Reshaping a nanobody against mitochondrial ribosomal protein S6-2

A methionine sits at the heart of this binding site, in a largely hydrophobic strand beside a helix rich in charged side chains. It belongs to our target, a putative mitochondrial ribosomal protein S6-2 from Eimeriorina, or possibly one domain of it. Nothing here is measured; every structure and outcome is computed.

The target sequence: MVFYETFVLFSKRVQRADIRQLLKQQEALITKHHGSMLAVRDLGWRKTAFRVIKPRQGIFWFGRLFYFSFGANPAAITEMSQSLQSTNGVLRHATVRMKKRHNLMTYNHYIHARD

The starting binder, a 118-residue nanobody: QVQLVESGGGLVQAGGSLRLSCAASGSISSLNKYGWYRQAPGKQRDFLAVIDSDERRFYADSVKGRFTISRDNAKNTAYLQMNSLKVEDTAVYYCAALDIVALFGGYWGQGTQVTVSS

Here is the predicted structure of the unmutated complex.
Amino acid sequence: MVFYETFVLFSKRVQRADIRQLLKQQEALITKHHGSMLAVRDLGWRKTAFRVIKPRQGIFWFGRLFYFSFGANPAAITEMSQSLQSTNGVLRHATVRMKKRHNLMTYNHYIHARD
Amino acid sequence: QVQLVESGGGLVQAGGSLRLSCAASGSISSLNKYGWYRQAPGKQRDFLAVIDSDERRFYADSVKGRFTISRDNAKNTAYLQMNSLKVEDTAVYYCAALDIVALFGGYWGQGTQVTVSS
């Protein structure tokens, strides 16, 4: 079992319902590979360091950054990445293997500690 | 807002058992996952178990076979049955909840102390 975190940068045109559907699709792939999604965070709007040019979608300077963490068999990563790559409205995505498990709770762990 | 309250922690001898409870309240109609985590002093918070709305269960390797997660949707409560406890299971145990519909996760309880003596 390996733990990961995924960051997805959505275009401004993406609605909350579309984000929800994408997360449900990602969770289904995680479940197929004997895992579970563990945390979801809306990290808010980010200005990109460079223009994001997506063929057939346009040129973007901003995106809405989402984060989720999960555990799964490593075989899940290829399928999940292919799904994100083919999804209209996803400007960028990255998946990072977690070496230290405290990262499973990155954003909300620090929010709980401060609140 | 969702509030989670853990209970059932305490002192137990090695080889013993405890059952932890996590009662959820507030805007809870769309919660789809409960999870259990623990944090020993000086260590990072570790994942233990998660249960989804279909009662599919997923466990960390370190506790598989010894710990069982369950839920009672009528009571909005998750449970962690801990058997064959070891001294290394000593930690503060945290309940967590995830609501994918609201696109929000990371509801946490305040934690309950579990101490396993030899």
């Amino acid at each position: 079992m390996v733990f990961y975190e995924t960051f997805v940068l959505f275009s401004k045109r993406v609605q909350r319902a579309d984000i929800r559907q994408l997360l449900k699709q990602q969770e289904a792939l995680i479940t197929k590979h004997h895992g579970s999604m563990l945390a979801v965070r809306d990290l808010g709007w980010r200005k990109t360091a460079f223009r994001v040019i997506k063929p057939r979608q346009g040129i973007f300077w901003f995106g809405r950054l989402f984060y989720f963490s999960f555990g799964a068999n490593p075989a899940a990563i290829t399928e999940m990445s292919q799904s994100l790559q083919s999804t209209n409205g996803v400007l960028r995505h990255a998946t990072v293997r977690m070496k230290k498990r405290h990262n499973l709770m990155t954003y909300n762990h620090y929010i709980h500690a401060r609140d | 807002q969702v509030q989670l309250v853990e209970s059932g922690g305490g002192l137990v001898q090695a080889g013993g058992s405890l059952r932890l409870s996590c009662a959820a309240s507030g805007s809870i109609s769309s919660l789809n996952k409960y999870g259990w985590y623990r944090q020993a002093p000086g260590k990072q918070r570790d994942f233990l178990a998660v249960i989804d709305s279909d009662e599919r269960r997923f466990y960390a390797d370190s506790v598989k076979g010894r710990f069982t997660i369950s839920r009672d949707n009528a009571k909005n409560t998750a449970y962690l049955q801990m058997n064959s406890l070891k001294v290394e299971d000593t930690a503060v145990y945290y309940c967590a909840a995830l609501d994918i519909v609201a696109l929000f996760g990371g509801y946490w309880g305040q934690g309950t102390q579990v101490t396993v003596s030899s």

Numbering runs sequentially along each chain, with no antibody scheme. At the start, Lys33 in the binder's CDR1 loop forms a salt bridge with target Glu27, while Phe58 in CDR2 lies against target Met1 and Ser36. CDR3 reaches from the target's strand at Val40 to its helix at Arg16 and Arg20. Each candidate is built on the running best and compared with it.

1. Is the I100Y/G106L candidate a stronger or weaker binder than the starting design? Much weaker, by prediction. In CDR3, Ile100 only grazes the target's helix and Met37, and Gly106 brushes target Arg41. With both enlarged, no reliable binding arrangement emerges, so contacts cannot say which mutation is responsible.

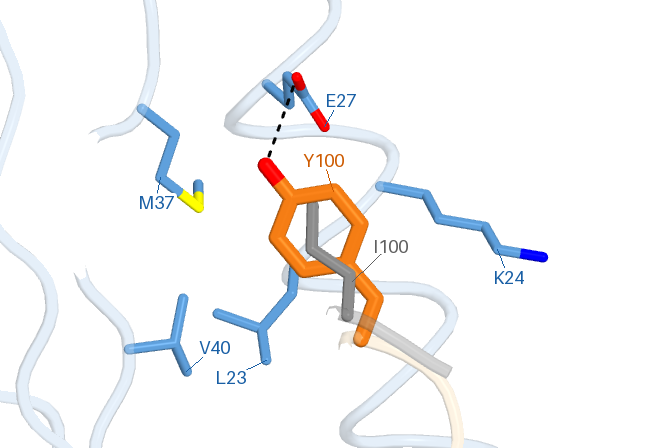
I100Y near target Leu23, Glu27 and Met37, with the old side chain gray, the new one orange and target residues blue. Here and below, any dashes link polar atoms that lie close in one sampled model; the text counts only contacts that most of the models share.

2. Does I100L/V101D/L103S/G106N make a better or a worse binder? A far better one in the prediction, and all four CDR3 mutations carry forward. Leu100 settles against target Glu27, Met37 and Val40, Asp101 adds a salt bridge to target Lys24, and Asn106 hydrogen-bonds to the target backbone at Leu38 and Val40. Together, these gains seem to outweigh losing Leu103's packing on the helix and Gly105's backbone bond to the strand.

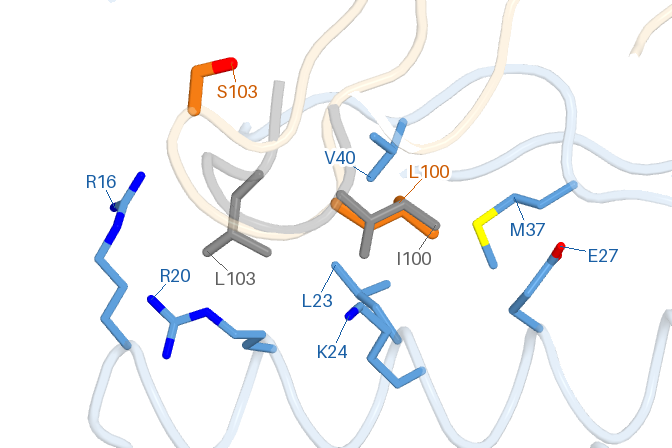
I100L and L103S with target Arg16, Arg20, Glu27, Met37 and Val40.

3. Relative to the running best, is F58H/L98I/D101E/S103Q tighter or looser? Much looser, as modelled. His58 lacks the phenylalanine's contacts with target Phe3 and Gly71, and Ile98 in CDR3 trades target Met37, Ala39 and Val40 for Leu38. Glu101 pairs with both Arg20 and Lys24 of the target, apparently too little compensation for the lost packing. Gln103 stays peripheral.

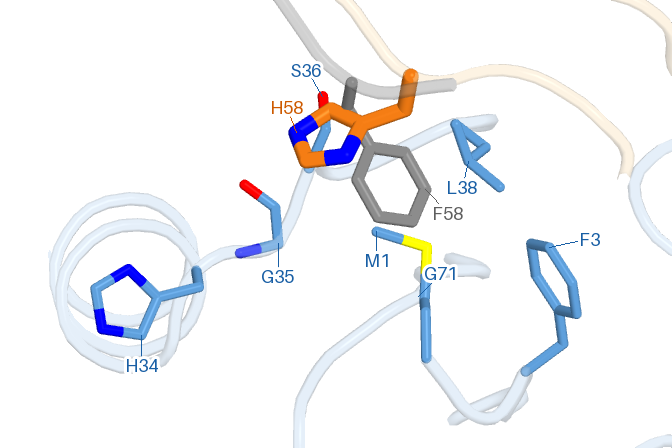
F58H among target Met1, Phe3, Gly35, Ser36 and Gly71.

4. Is Y34M/F104L tolerated without loss of affinity? Yes, and predicted affinity even improves, making this the running best. CDR1 position 34 has no lasting target contact either way. In CDR3, Leu104 keeps the phenylalanine's packing against target Arg16, Ile19, Arg20 and Phe66, though not Leu23, while Leu100 gains contacts with target Arg20, Leu23 and Lys24. The smaller side chain may let the loop settle differently, though Met34 could contribute indirectly.

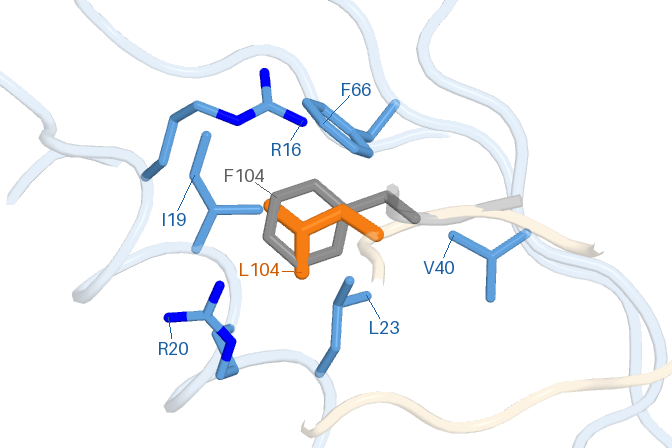
F104L beside target Arg16, Ile19, Arg20, Leu23 and Phe66.

5. F58Y/Y59H/G105L: good idea or bad idea for binding? Bad idea; predicted binding drops sharply. Tyr58 adds a hydrogen bond to the backbone of target His34, and Leu105 reaches target Arg41, where glycine only skimmed Val40. CDR2 position 59 still just brushes target Phe3. These contacts do not explain the drop.

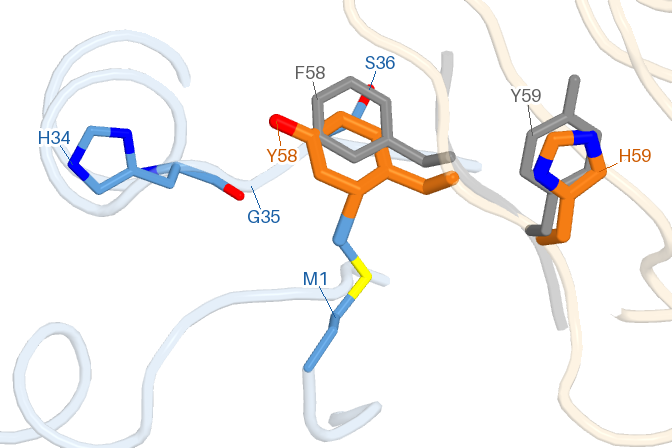
F58Y and Y59H with target Met1, His34, Gly35 and Ser36.

6. Is K33H/L98E/L104E stronger or weaker than the running best? It is predicted to be far weaker, with no dependable placement on the target. The mutations remove Lys33's salt bridge to target Glu27 and put carboxylates where leucines covered target Met37, Val40, Ile19 and Phe66. Burying charge against such greasy surfaces is probably costly.

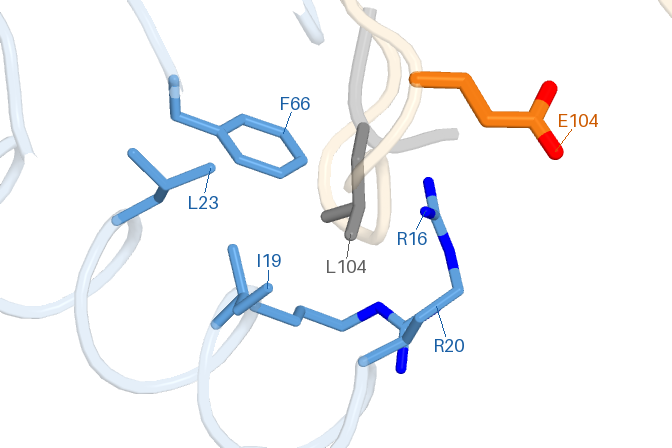
L104E, laid onto the earlier design's pose, near target Arg16, Ile19, Arg20 and Phe66.

7. Does L100Y/D101G turn this into a better or a worse binder? A much worse one, as computed. Tyr100 hydrogen-bonds to target Glu27 and meets Met37, but gives up the leucine's packing against target Leu23 and Lys24. Gly101 cannot keep the salt bridge to that lysine, and it may also make the loop floppier.

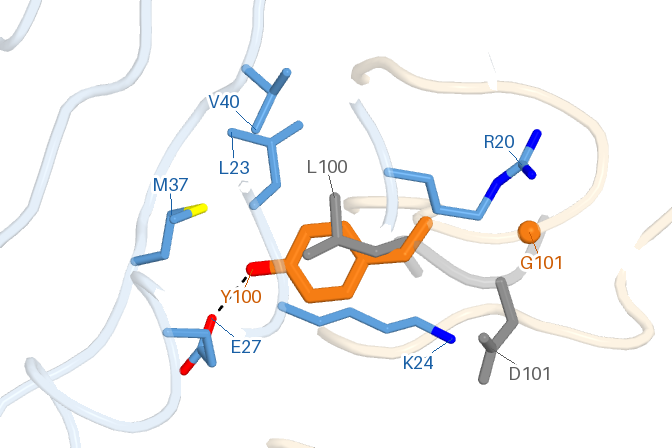
L100Y and D101G with target Arg20, Lys24, Glu27 and Met37.

8. Does Y59E/L98V/L100P bind more tightly or more loosely than the running best? Far more loosely, in a prediction that finds no convincing complex. Tyr59 had little contact to lose, but Leu98 rested on the target's strand and Leu100 on its helix. A shorter valine and a backbone-constraining proline could disturb both footholds.

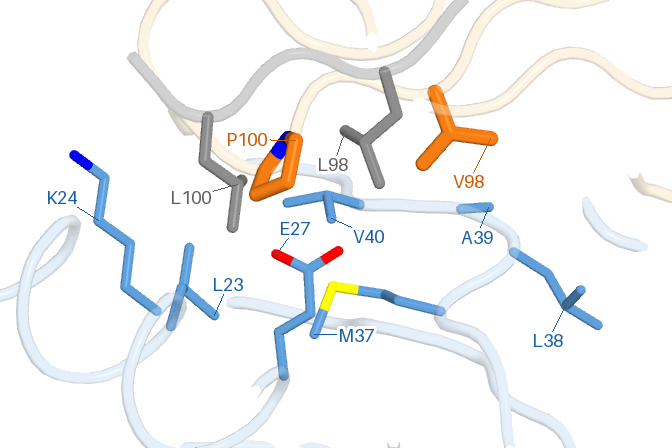
L100P and L98V near target Leu23, Lys24, Met37 and Val40.

9. Can the binder take K33R/G105A without losing affinity? No, predicted affinity falls steeply. Arg33 keeps the lysine's bonds to target Glu27 and Ser36, and Ala105, like glycine, hardly reaches target Val40. Backbone hydrogen bonds between CDR3 and the target's helix shift around, but nothing in the contacts clearly accounts for the loss.

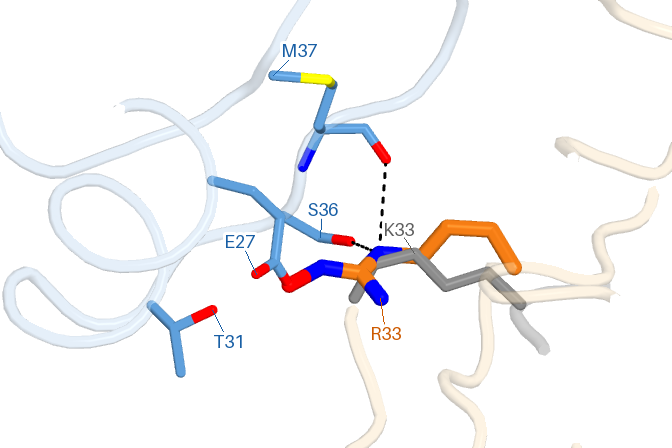
K33R beside target Glu27, Thr31, Ser36 and Met37.

10. Is F58Y/Y59N/L104R/G105H a good or a bad idea? A bad one; modelled binding drops. Arg104 abandons the leucine's patch around target Ile19 and Phe66, a plausible cause, although His105 now lies against target Arg20, Leu23 and Val40. Tyr58 adds a bond to the backbone of target Gly35, Asn59 makes no stable contact, and Asn106 loses its bond to target Leu38.

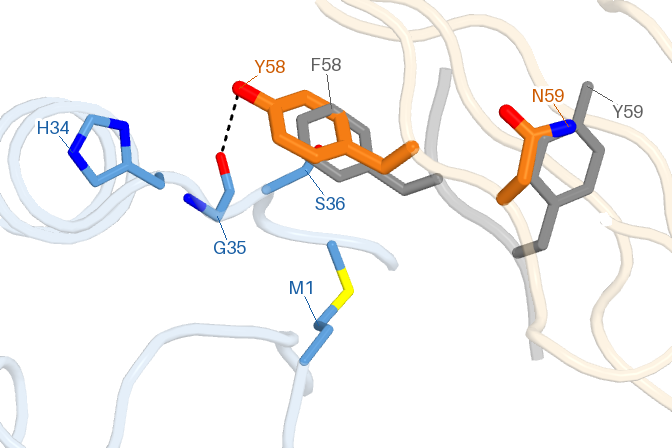
F58Y and Y59N with target Met1, His34, Gly35 and Ser36.

11. Is the L98V/L100Y/D101E candidate a stronger or weaker binder? Much weaker, the prediction says. Tyr100 fits against both helix and strand, and Glu101 preserves the salt bridge to target Lys24. However, Val98 no longer reaches target Met37, and Asn106 loses its bond to target Leu38. A poorer fit along the strand may be the cost.

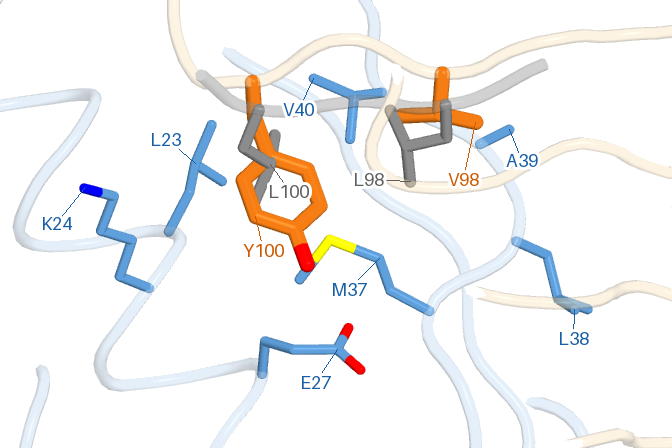
L100Y and L98V among target Leu23, Glu27, Met37 and Val40.

12. Would F58W/L98S give a better or a worse binder? A far worse one by computation, with no trustworthy bound structure. Tryptophan may be too bulky for Phe58's place against target Met1, Gly35 and Ser36. Small, polar serine is also unlikely to replace Leu98's cover of target Met37 and Val40.

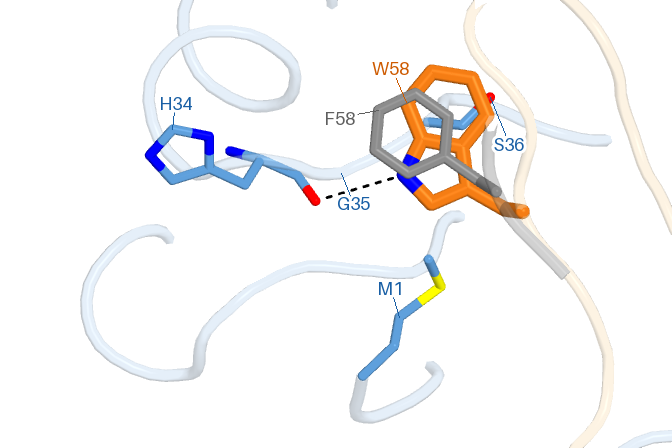
F58W near target Met1, His34, Gly35 and Ser36.

13. Compared with the running best, is K33N/D52S/F58M/G105R tighter or looser? Neither; predicted affinity is about the same, and the running best stays. Asn33 swaps the lysine's bonds to target Glu27 and Ser36 for one to the Met37 backbone. Flexible Met58 adds target Phe3 and Gly71 to the old ring's contacts, while Ser52 and Arg105, like their predecessors, touch little or nothing. Gains and losses may cancel.

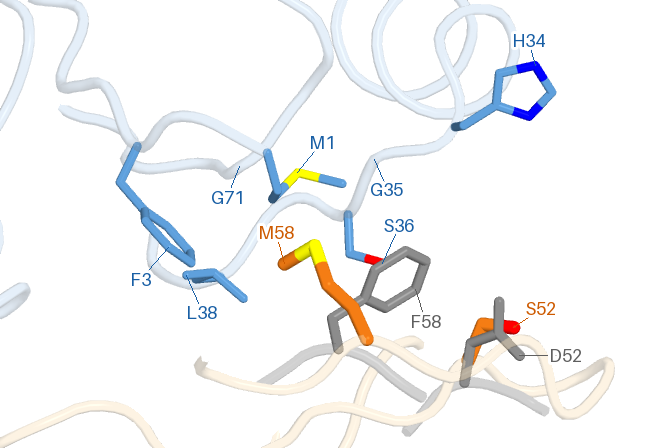
F58M and D52S with target Met1, Phe3, Gly35, Ser36 and Gly71.

14. Is R56Q/L100F/G105I tolerated without loss of affinity? No, a large loss is predicted. Phe100 extends the leucine's packing to target Glu27 and Met37 but loses its backbone bond to target Arg20. Gln56 in CDR2 remains marginal, and Ile105 finds no stable partner. The contacts offer no clear cause, though the added bulk might strain CDR3.

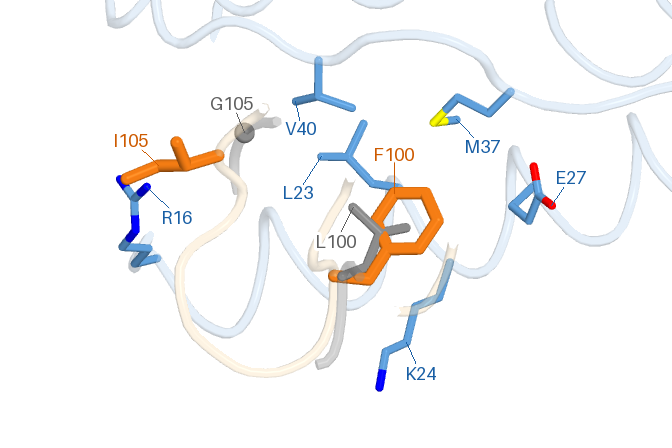
L100F and G105I near target Leu23, Lys24, Glu27, Met37 and Val40.

15. K33L/Y59L/L98I: good or bad for binding? Bad; computed binding falls a long way. Leu33 touches target Met37 but cannot make the lysine's polar bonds, and Leu59 loses a faint contact with target Phe3. Although Ile98 spreads along the strand, binder Val50 and Asn106 both let go of target Leu38. The lost salt bridge and the shifted packing could each contribute.

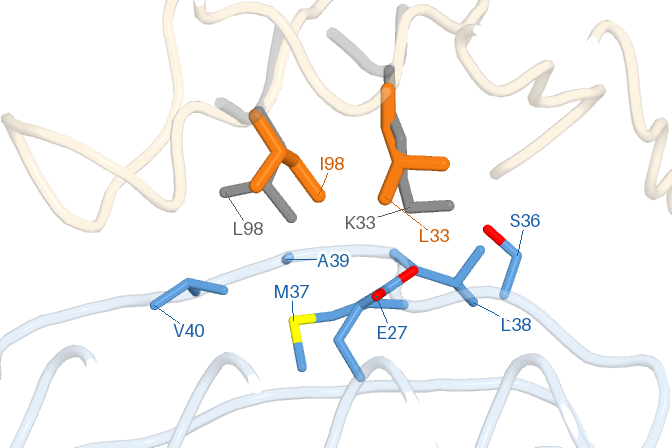
L98I and K33L with target Glu27, Ser36, Met37, Leu38 and Val40.

16. Is N32D/G105R/N106D stronger or weaker than the running best? Neither; it is predicted to be about on par and is not carried forward. CDR1 position 32, previously out of contact, gains a salt bridge to target Lys24, and Asp106 gains one to target Arg41. Arg105 stays peripheral. Perhaps offsetting those gains, position 106 loses its bond to target Leu38, and Leu100 releases target Arg20, Leu23 and Lys24.

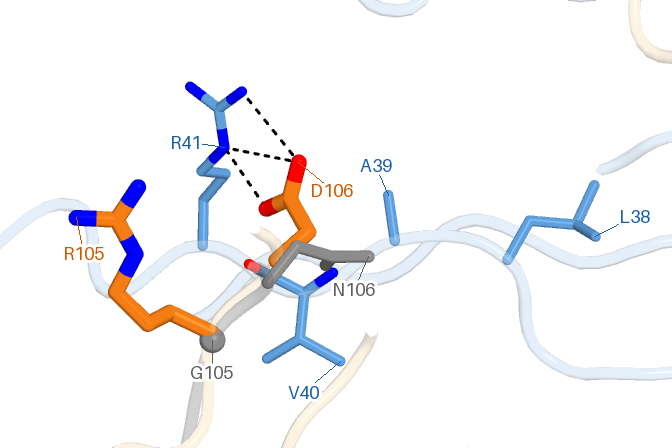
N106D and G105R beside target Leu38, Ala39, Val40 and Arg41.

17. Does Y59F/L98F make the binder better or worse? Worse, as modelled. Phe98 keeps the leucine's contacts with target Met37 and Val40 and adds Ala39, while Phe59 skims target Phe3 just as tyrosine did. The contacts leave this decline unexplained.

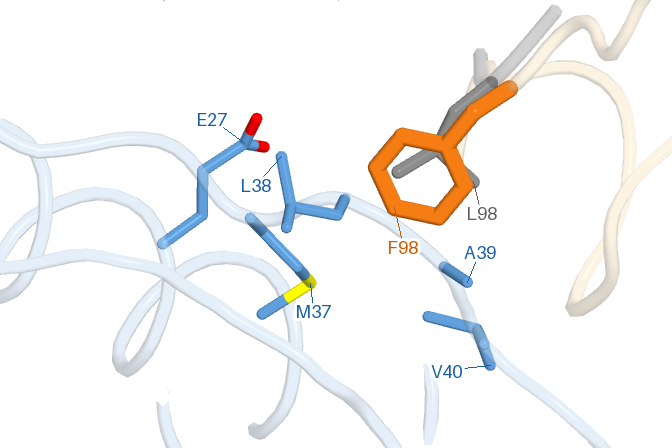
L98F near target Met37, Ala39 and Val40.

18. Relative to the running best, is D52S/F58M/G105R tighter or looser? Tighter by prediction, and it becomes the running best. Met58 keeps the ring's partners and adds target Gly71, while Ser52 makes no lasting contact and Arg105 only grazes target Val40. Binder Gln44 and Arg56 pick up target Asn103 and Thr31, respectively, though Leu100 loses helix contacts. Credit cannot be divided among the three mutations. However, candidate 13 differs only by K33N, so the comparison favors lysine there, probably for its bonds to target Glu27 and Ser36.

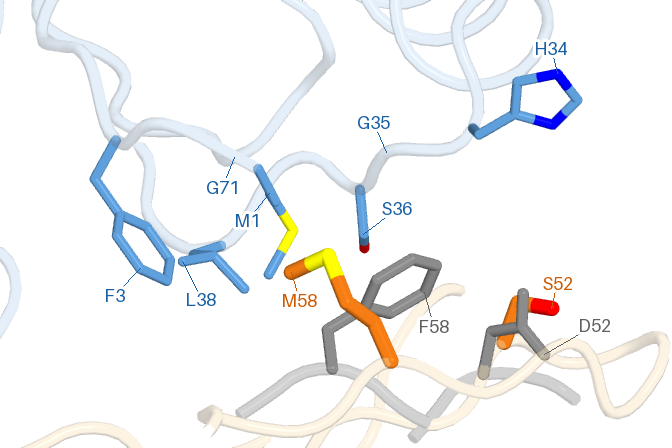
F58M and D52S near target Met1, Gly35, Ser36 and Gly71.

19. Can V50G/N106D be made without losing affinity? No, predicted affinity drops heavily. In CDR2, Gly50 loses the valine's packing against target Leu38. Asp106 trades the asparagine's bond to that residue for a salt bridge to target Arg41. Since N106D appeared in candidate 16 without a net loss, V50G is the likelier cause, although the accompanying mutations differ.

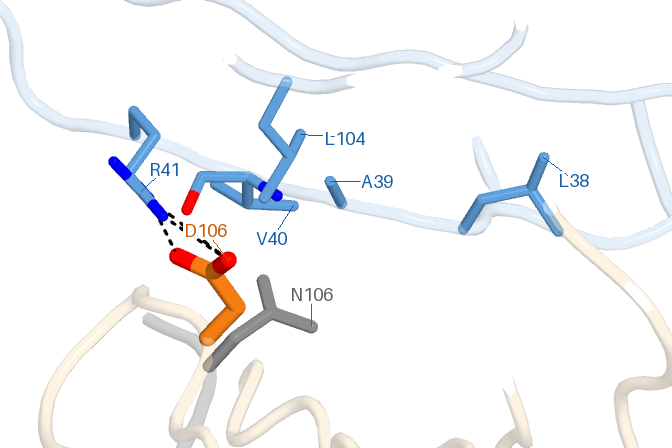
N106D with target Leu38, Ala39, Val40 and Arg41.

The best design overall is candidate 18, predicted to bind far better than the start, with a confidently modelled interface. It carries Y34M/D52S/F58M/I100L/V101D/L103S/F104L/G105R/G106N.

Its sequence: QVQLVESGGGLVQAGGSLRLSCAASGSISSLNKMGWYRQAPGKQRDFLAVISSDERRMYADSVKGRFTISRDNAKNTAYLQMNSLKVEDTAVYYCAALDLDASLRNYWGQGTQVTVSS

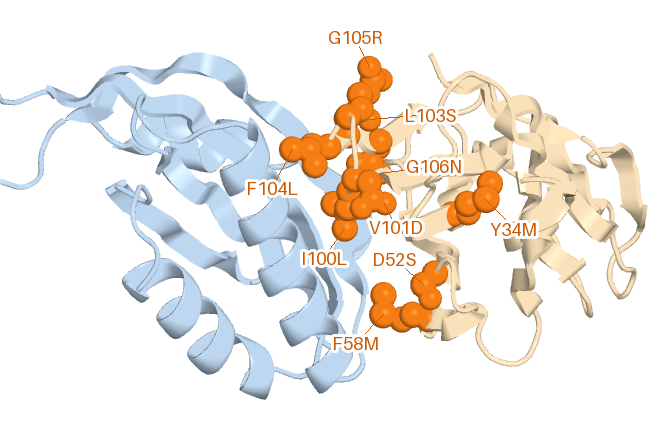
The whole final complex, with the target pale blue, the binder pale orange and side chains that differ from the start as orange spheres.

So what does this target want? Along its strand, the predictions favor aliphatic packing together with hydrogen bonds to the backbone. Binder Leu98 covers target Met37 and Val40, binder Phe47 and Val50 cover target Leu38, and binder Asn106 supplies the hydrogen bonds. Nearby, a flexible methionine at binder position 58 suits the surface around target Met1 and Gly71.

At the helix, they favor complementary charges, with binder Lys33 facing target Glu27 and binder Asp101 facing target Lys24, supported by leucines at binder positions 100 and 104. The framework adds polar contacts, from Gln44 to target Asn103 and from Asp61 to target Arg101.

Because mutations come in groups, the warnings are patterns rather than proof. Predicted binding falls in every candidate that replaces binder Leu98, Tyr59 or Val50, puts an aromatic residue or proline at 100, or places a charge at 104. Extra contacts are no guarantee either: the predictions favor keeping the leucine packing and matched charges over adding bulk or another salt bridge.